The target is a cyanovirin-N domain-containing protein from Aspergillus.

Target sequence: MSFQNSACNIYLDSDPGDTDRKTSLQATCNNDQGTGMTSQIKLDEALGNQDGRFSWNGQNFSNTARNVRLGMEGQREPVLHAELQDNSGEYRESEARLGEHVGNIDGQLRWNS

Starting antibody Fv, each chain numbered sequentially: VH: QVQLQQSGAELAKPGASVNLSCKASGYTFTDGAMHWVKQRPGQGLEWIGYIDPLNGFASYNQQFKDKATLTADKSSSTAYMQLSRLTYEDSSVYYCARRERRKSSGGGLSVVWGTGTTVTVSS VL: DVLMTQIPLSLPVSLGDQASISCRSSQNLLDSDGNNRLEWYLQKPGQSPKLLIYKASNRASGVPDRFSGSGSGTDFTLKISRVEAEDLGVYYCFQTGGSPLTFGSGTKLEIK

The two are predicted to dock like this:
């Protein structure tokens, strides 16, 4: 179970600049004292693109992605959606479930181990 | 109709560079990657890489990474390949090719090739 | 790199014969969507290559039904049921399952 159960205002940080293709997840996370803390985690640190599909053992998926967006399944499950290039450069629709890989530790988004 | 018009034949000396162009028409240039392929005289086909004109990302066959540089100019709908430090082994026909997934054929693949540019490296 | 081995390298035929060309990849080309990332191209003398078959068995638009592709995984076959003069040239298999993308060595279909 995952960051979304103790966080609100969950969204993708949309565009730090044209030359830096990065996607970050941002949320207001409750710390151990119950105070909401704004926190950000760089999804490109742990998500890559393997032949047009998200890969959790990779990095820098944003370099070969377009139409990156966040959806919520079942009202509360954050799912990352994007079109990712396969080995031939063709874009393929792909999804990654963020809740099993990202947690909240004392108001900070952290990768689950 | 999709067309890829390639630049004319190149004659160059060893050690020089050449810049090959592939001008696209009949489709939205940024909707698909442009591939480049080498064919030595009387030989088979070798994949060089592709350029995604939307974001400028290029993927290379490692054998060509220090030889070829792929770029795209959205405003002119033209893809470019620069070949550097030419040797006699670079004498070949170079093709550009565009891959497209067509909705009208149930997502069927269509590939359009340019007519090729001959590069001759001679002293 | 994914090695693509074509057999035979040269295939002499008489017009009207059936022709069969084999392509073997060093890696499994069946992707997670159940598609074989294998294509067949024909290059006629003096021309650019043209797509015949994609996903191992699907004919591209405008390709006559005498061309058929089969196989899965690592072993693929292109068949021409009745060879016509316009079918002469060099046939290449091509894989998009691994990077770099690679062609087979080619099979020249020629008149006996």
């Amino acid at each position: 179970m995952s960051f979304q159960n103790s966080a609100c205002n969950i969204y993708l940080d949309s565009d730090p600049g044209d030359t830096d293709r990065k996607t970050s997840l941002q949320a207001t996370c409750n710390n151990d004292q119950g105070t909401g803390m704004t926190s950000q985690i760089k999804l490109d640190e742990a998500l890559g693109n393997q032949d047009g599909r998200f890969s959790w053992n990779g990095q820098n998926f944003s370099n070969t992605a377009r139409n990156v967006r966040l959806g919520m399944e079942g009202q509360r499950e954050p799912v990352l959606h994007a079109e990712l290039q396969d080995n031939s450069g063709e874009y393929r629709e792909s999804e990654a479930r963020l809740g099993e890989h990202v947690g909240n530790i004392d108001g900070q988004l952290r990768w689950n181990s | 109709q999709v067309q890829l018009q390639q630049s004319g034949a190149e004659l160059a000396k060893p050690g020089a560079s050449v810049n090959l162009s592939c001008k696209a028409s009949g489709y939205t240039f940024t909707d698909g990657a442009m591939h480049w392929v080498k064919q030595r005289p009387g030989q088979g086909l070798e994949w060089i890489g592709y350029i995604d004109p939307l974001n400028g990302f290029a993927s290379y066959n490692q054998q060509f990474k220090d030889k070829a540089t792929l770029t795209a100019d959205k405003s002119s709908s033209t893809a470019y390949m620069q070949l550097s430090r030419l040797t006699y082994e670079d004498s070949s026909v170079y093709y550009c090719a565009r891959r497209e997934r067509r909705k009208s054929s149930g997502g069927g693949l269509s590939v359009v090739w340019g007519t090729g540019t001959t590069v001759t490296v001679s002293s | 790199d994914v090695l693509m081995t074509q057999i035979p390298l040269s295939l002499p035929v008489s017009l009207g014969d059936q022709a069969s060309i084999s392509c073997r990849s060093s890696q499994n080309l069946l992707d997670s969507d159940g598609n074989n990332r294998l294509e067949w191209y024909l290059q006629k003398p003096g021309q650019s290559p043209k797509l015949l078959i994609y996903k191992a068995s699907n004919r591209a638009s405008g390709v006559p039904d005498r061309f058929s592709g089969s196989g899965s995984g690592t072993d693929f076959t292109l068949k021409i049921s009745r060879v016509e003069a316009e079918d002469l040239g060099v046939y290449y298999c091509f894989q998009t399952g691994g990077s770099p993308l690679t062609f087979g060595s080619g099979t020249k279909l020629e008149i006996k």

All structures and binding outcomes described here are model predictions, not measurements.

The first step applies heavy Tyr50Arg/Asp52Pro and light Gly98Ser to the starting design, the initial reference. Heavy Tyr50 packs against target Ser88 and Gly89, heavy Asp52 hydrogen-bonds to target Gln85 and Tyr91, and light Gly98 grazes target Asn87. Following these mutations, the complex is predicted to be less stable. No reliable pose emerges, but losing both an aromatic surface and a hydrogen-bond acceptor may be responsible.

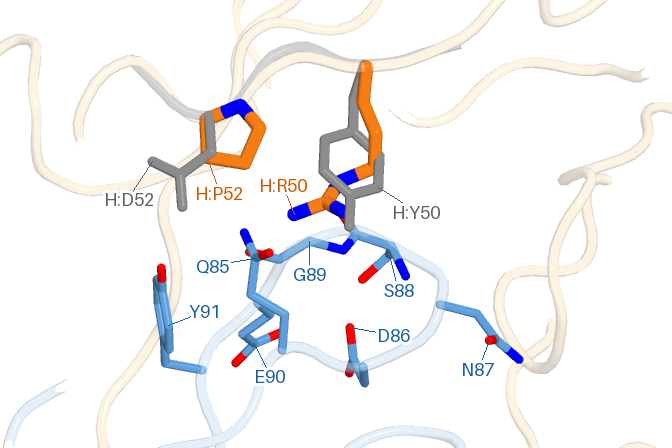
Heavy Tyr50Arg/Asp52Pro overlaid on the reference pose near target Gln85 to Tyr91, with old side chains gray, new ones orange and target residues blue. These views use one predicted model apiece and draw its polar contacts as dashes; the description keeps to bonds found in a majority of the models.

Step 2 combines heavy Phe57Ile with light Ser99Thr. Phe57 rests on target Thr64, while Ser99 only brushes target Asn87. This form is expected to grip the target less tightly. Its placement is uncertain; a branched side chain may cover the target's short helix less well than a flat ring.

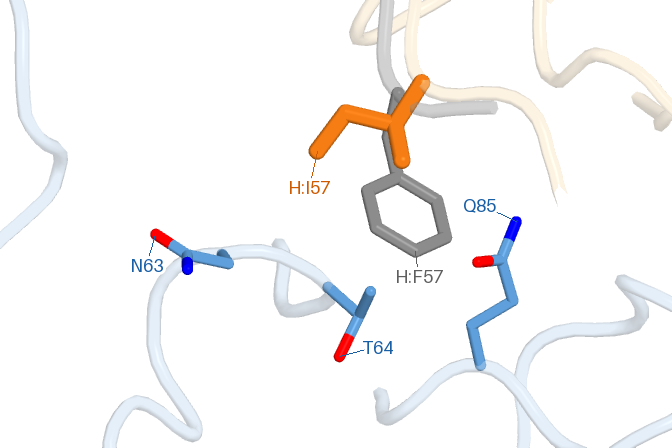
Heavy Phe57Ile with target Asn63, Thr64 and Gln85.

Step 3 pairs heavy Asn55Gly, at a residue hydrogen-bonded to target Tyr91, with light Ser99Asn beside target Asn87. Against the reference, the variant is predicted to bind much more weakly. It cannot be placed with confidence. Glycine cannot make the side-chain hydrogen bond and may loosen CDR-H2, though the light mutation could also contribute.

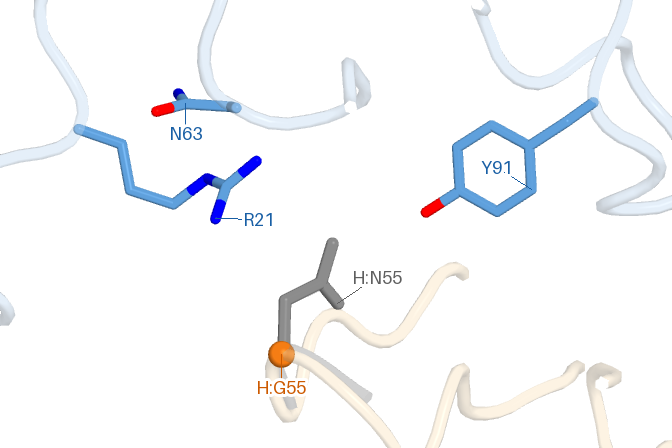
Heavy Asn55Gly overlaid on the reference pose, with target Arg21, Asn63 and Tyr91.

Step 4 tests heavy Tyr50Asn/Arg101Asp. Tyr50 covers target Ser88 and Gly89, and Arg101 packs and forms a salt bridge with target Glu90. The change decreases predicted affinity. The pose is unresolved, but asparagine offers little packing surface, and aspartate would probably repel the glutamate that arginine attracts.

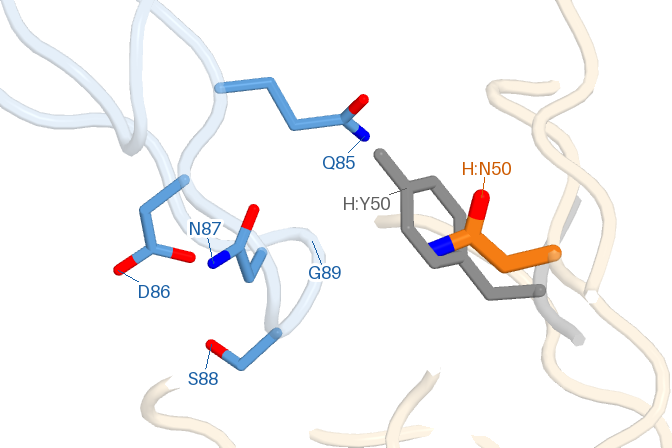
Heavy Tyr50Asn with target Gln85 to Gly89.

Step 5 introduces heavy Ala33Val and light Asp33Phe. The alanine packs against target Gly89, and the aspartate forms salt bridges with target Arg53 and Arg92. Following these mutations, the modelled complex is more stable, and the variant becomes the reference.

Heavy Val33 touches target Gln85, Ser88 and Gly89 only lightly, whereas light Phe33 packs against target Gly52, Arg53 and Arg92. Light Ser32 gains a backbone hydrogen bond with target Arg53, and light Arg37 now packs against target Asp86. Arginine offers broad surfaces to an aromatic ring, which may outweigh two exposed salt bridges, although neither mutation is tested alone.

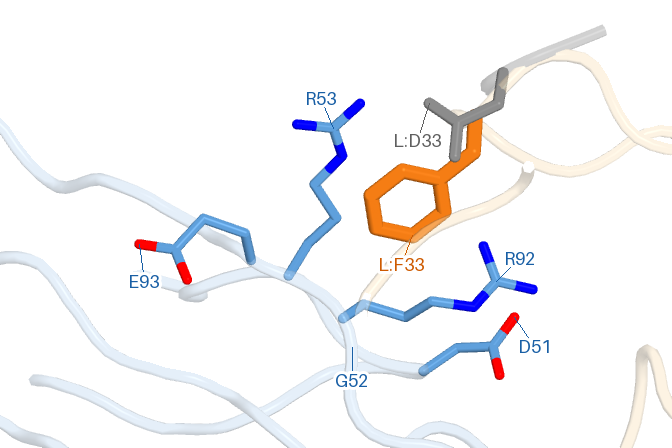
Light Asp33Phe with target Asp51, Gly52, Arg53, Arg92 and Glu93.

Step 6 tests heavy Tyr50Asn/Lys103Trp/Ser104Ala. Tyr50 lies on target Ser88 and Gly89, Lys103 packs against target Glu83, and Ser104 skims target Glu90 to Arg92. This form has a far looser predicted grip. No dependable pose results. Removing the Tyr50 ring is again a plausible cause, perhaps compounded by a bulky tryptophan in CDR-H3.

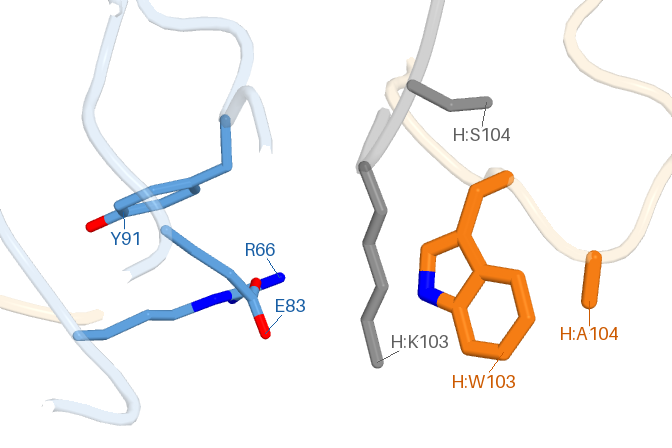
Heavy Lys103Trp/Ser104Ala overlaid on the reference pose, with target Arg66, Glu83 and Tyr91.

Step 7 introduces light Arg37Val/Gly98Ile/Leu101Ile. Arg37 forms salt bridges with target Asp51 and Asp86, Gly98 grazes target Asn87, and Leu101 packs against target Asn87 and Ser88. Compared with the reference, the variant is expected to bind far more weakly. Its contacts cannot be assigned. Valine would leave two aspartates without their partner, and the isoleucines may fit poorly around the target loop.

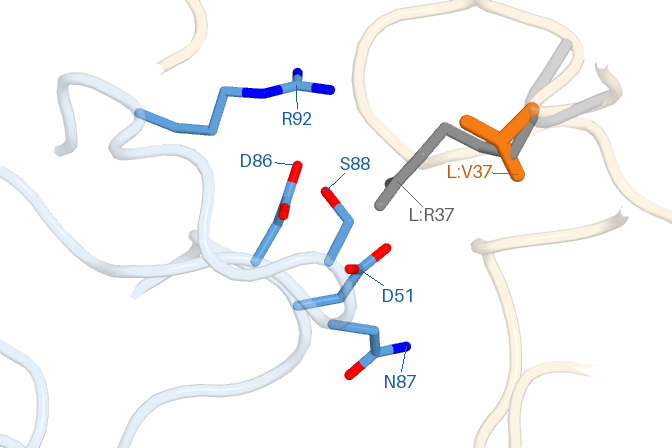
Light Arg37Val overlaid on the reference pose, with target Asp51, Asp86, Asn87, Ser88 and Arg92.

Step 8 combines heavy Asp52Asn/Arg102Pro with light Gly97Pro. Asp52 hydrogen-bonds to target Gln85 and Tyr91. Arg102 forms a salt bridge with target Glu90 and a main-chain hydrogen bond with target Tyr91, while the Gly97 backbone bonds to target Asn87. The change increases predicted affinity, and all three mutations enter the reference.

Heavy Asn52 keeps the Tyr91 bond, light Pro97 keeps the Asn87 bond, and heavy Pro102 has no lasting contact. Heavy Asn55 and Phe57 newly engage target Asn63, through a hydrogen bond to its backbone and through packing, respectively. With several contacts lost, the interface alone does not explain the gain. The prolines may stiffen their loops in useful conformations.

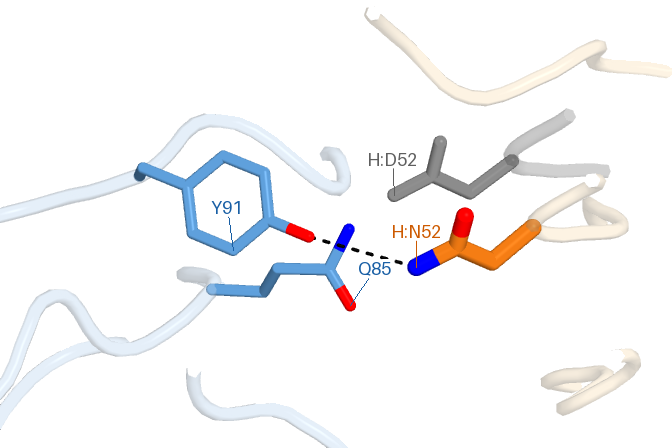
Heavy Asp52Asn with target Gln85 and Tyr91.

Step 9 joins heavy Val33Ile to light Thr96Asp/Ser99Arg. Val33 now packs against target Gly89, Thr96 packs against target Ser88, and Ser99 lies at the edge of target Asn87. Following these mutations, the computed complex is much less stable. No convincing pose is found. The pocket around this loop may tolerate neither added bulk nor new charges.

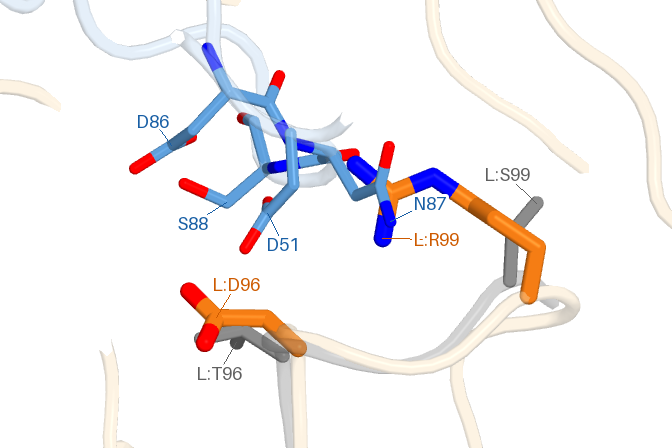
Light Thr96Asp/Ser99Arg overlaid on the reference pose, with target Asp51 and Asp86 to Ser88.

Step 10 tests heavy Tyr50Lys/Phe57Tyr with light Gly98Ala. Tyr50 covers target Ser88 and Gly89, Phe57 covers target Asn63 and Thr64, and Gly98 brushes target Asn87. This form is predicted to hold the target far less tightly. Its binding mode is undetermined. Lysine is probably a poor substitute for the ring at heavy 50, and light 98 may need glycine's flexibility.

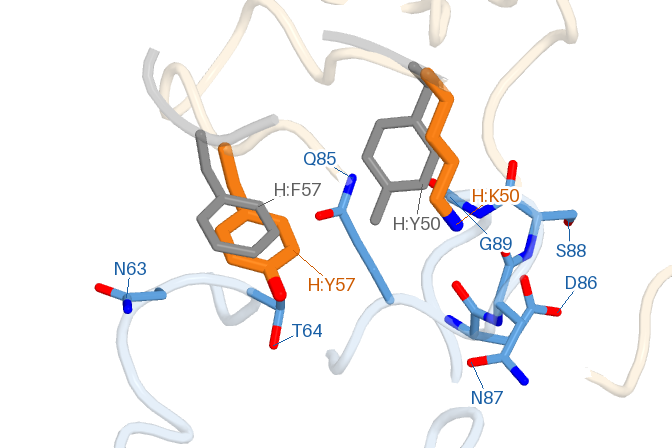
Heavy Tyr50Lys/Phe57Tyr overlaid on the reference pose, with target Asn63, Thr64 and Gln85 to Gly89.

Step 11 pairs heavy Val33Ala with light Pro97Ile. Val33 packs against target Gly89, and the Pro97 backbone bonds to target Asn87. Of variant and reference, the variant is the weaker predicted binder.

Light Ile97 preserves the backbone bond, but heavy Ala33 only grazes target Gln85 and Gly89. Heavy Asn52 gains contact with target Gln85, while heavy Phe57 and Arg99 stop packing against target Asn63 and Ser88, respectively. A less well filled pocket or a more mobile CDR-L3 could explain the decline.

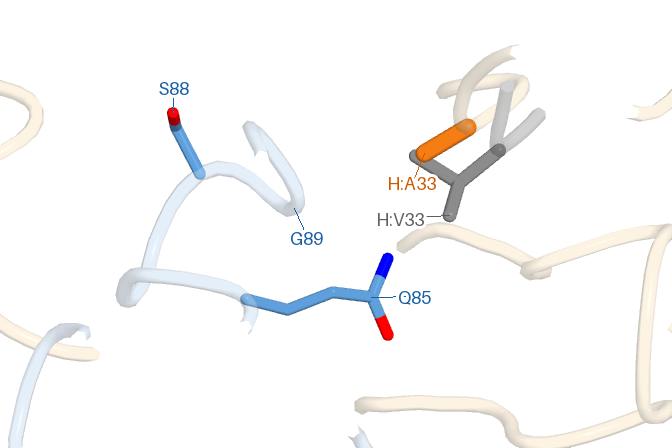
Heavy Val33Ala with target Gln85, Ser88 and Gly89.

Step 12 combines heavy Phe57Tyr/Lys103Arg with light Asn35Asp. Phe57 packs against target Asn63 and Thr64, Lys103 no longer has a consistent contact, and Asn35 just reaches target Arg92. The change raises expected affinity, and this variant becomes the reference.

Heavy Tyr57 retains the packing and heavy Arg103 makes no persistent contact, but light Asp35 forms a salt bridge with target Arg92. That bridge is the likeliest source of the gain, though it is not isolated. The tolerance of Tyr57 here suggests that the other mutations account for step 10.

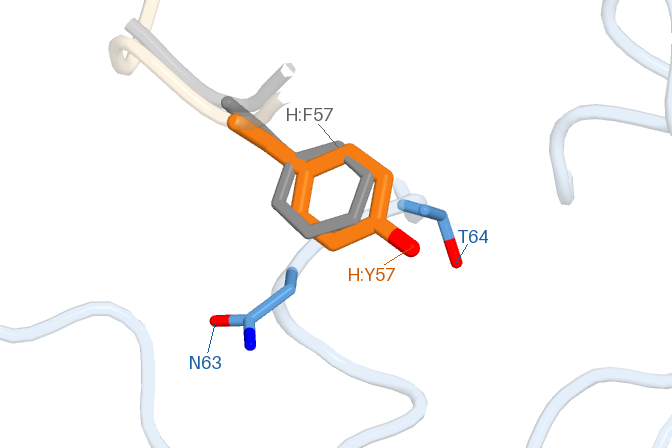
Heavy Phe57Tyr with target Asn63 and Thr64.

Step 13 introduces heavy Gly107Asp/Leu109Phe and light Ser32Asp. Gly107 has no regular contact, Leu109 grazes target Glu90, and Ser32 hydrogen-bonds to target Arg53 through both backbone and side chain. Following these mutations, predicted stability of the complex falls.

Neither new heavy residue engages the target steadily, and heavy Arg101 loses its salt bridge with target Glu90, perhaps because CDR-H3 shifts. Light Asp32 keeps the backbone bond and packs against target Arg53, but makes neither the side-chain hydrogen bond nor a salt bridge. An opposite charge nearby apparently does not guarantee pairing.

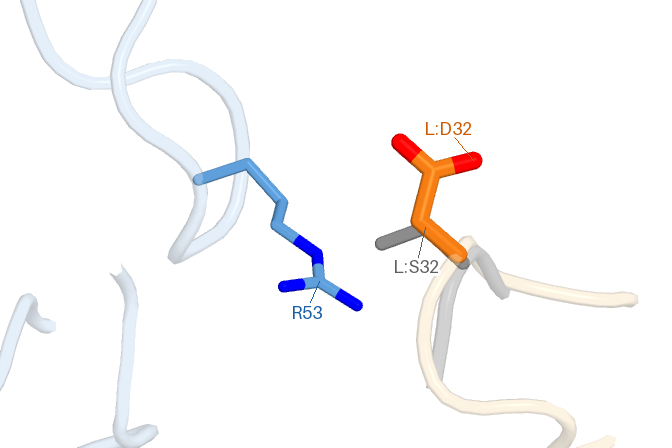
Light Ser32Asp with target Arg53.

Step 14 tests heavy Asn52Leu with light Phe33Arg/Asp35Glu. Asn52 now hydrogen-bonds to target Gln85, Phe33 packs against target Gly52, Arg53 and Arg92, and Asp35 pairs with target Arg92. This form grips the target much less tightly in the model.

Heavy Leu52 packs against target Gln85 and Tyr91 without hydrogen bonding, and light Glu35 retains the salt bridge. Light Arg33 bonds to the backbone of target Gly52 and Glu93, but packs its positive charge against target Arg53 and Arg92. Light Asp31 loses its bridge to target Arg92, and heavy Asn55 its bond to target Asn63. Repulsion and lost polar contacts probably outweigh the new bonds.

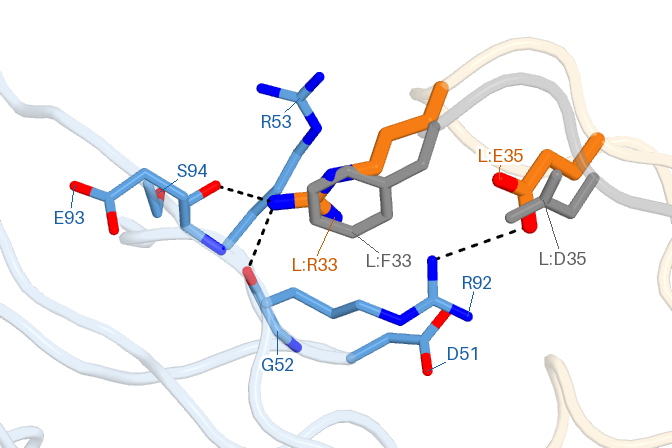
Light Phe33Arg/Asp35Glu with target Asp51 to Arg53 and Arg92 to Ser94.

Step 15 combines heavy Tyr50Phe/Tyr57Asp with light Pro97Gly. Tyr50 packs against target Ser88 and Gly89, Tyr57 packs against target Asn63 and Thr64, and the Pro97 backbone bonds to target Asn87. Relative to the reference, the variant is predicted to bind more weakly.

Heavy Phe50 and light Gly97 preserve their contacts, but heavy Asp57 disengages, and heavy His35 stops packing against target Ser88. Uncovering the helix is a likely cause, possibly together with greater CDR-L3 flexibility.

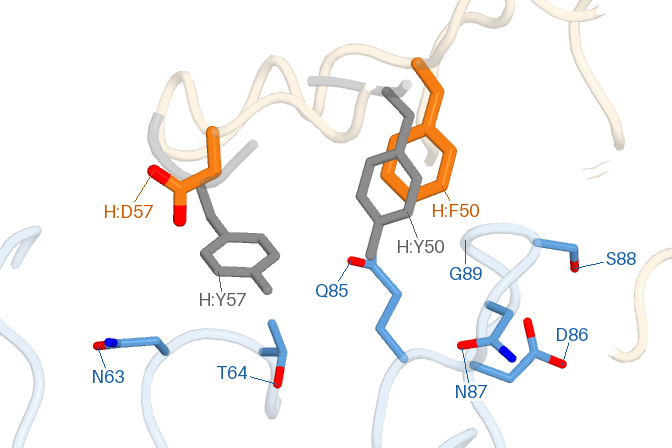
Heavy Tyr50Phe/Tyr57Asp with target Asn63, Thr64 and Gln85 to Gly89.

The best design is that of step 12, carrying heavy Ala33Val/Asp52Asn/Phe57Tyr/Arg102Pro/Lys103Arg and light Asp33Phe/Asn35Asp/Gly97Pro. Its predicted binding is far stronger than that of the starting design, and its interface is modelled with moderate confidence.

Final sequence: VH: QVQLQQSGAELAKPGASVNLSCKASGYTFTDGVMHWVKQRPGQGLEWIGYINPLNGYASYNQQFKDKATLTADKSSSTAYMQLSRLTYEDSSVYYCARRERPRSSGGGLSVVWGTGTTVTVSS VL: DVLMTQIPLSLPVSLGDQASISCRSSQNLLDSFGDNRLEWYLQKPGQSPKLLIYKASNRASGVPDRFSGSGSGTDFTLKISRVEAEDLGVYYCFQTPGSPLTFGSGTKLEIK

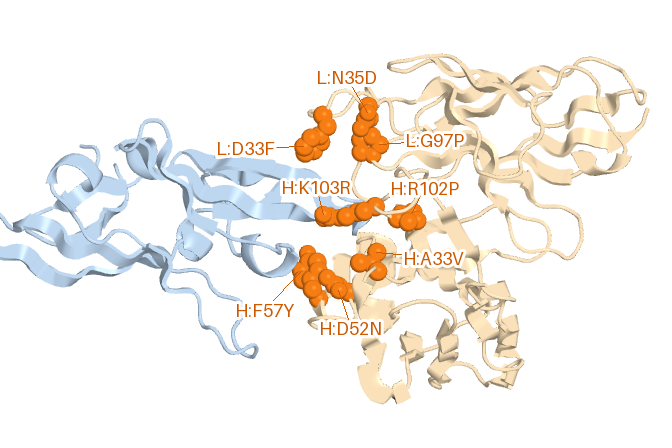
The final complex, with the target pale blue, the binder pale orange and side chains that differ from the start as orange spheres.

Although no mutation is tested singly, the predictions favor a close fit around target Asn87, Ser88 and Gly89, provided by heavy Val33, His35, Tyr50 and Arg99 and light Thr96, Pro97 and Leu101. They favor aromatic rings at heavy 50, at heavy 57 over target Asn63 and Thr64, and at light 33 against target Arg53 and Arg92. Small polar residues suit heavy 52, heavy 55 and light 32, which hydrogen-bond to target Gln85, Asn63 and Arg53, respectively. The favored charges are acidic at light 31 and 35 for target Arg92, arginine at light 37 for target Asp51 and Asp86, and arginine at heavy 101 for target Glu90.

The predictions disfavor nonaromatic residues at heavy 50 and 57, positive charge at light 33, and loss of either salt-bridging arginine. Variants that enlarge light Gly98 or Ser99, or replace light Pro97, also consistently fare worse.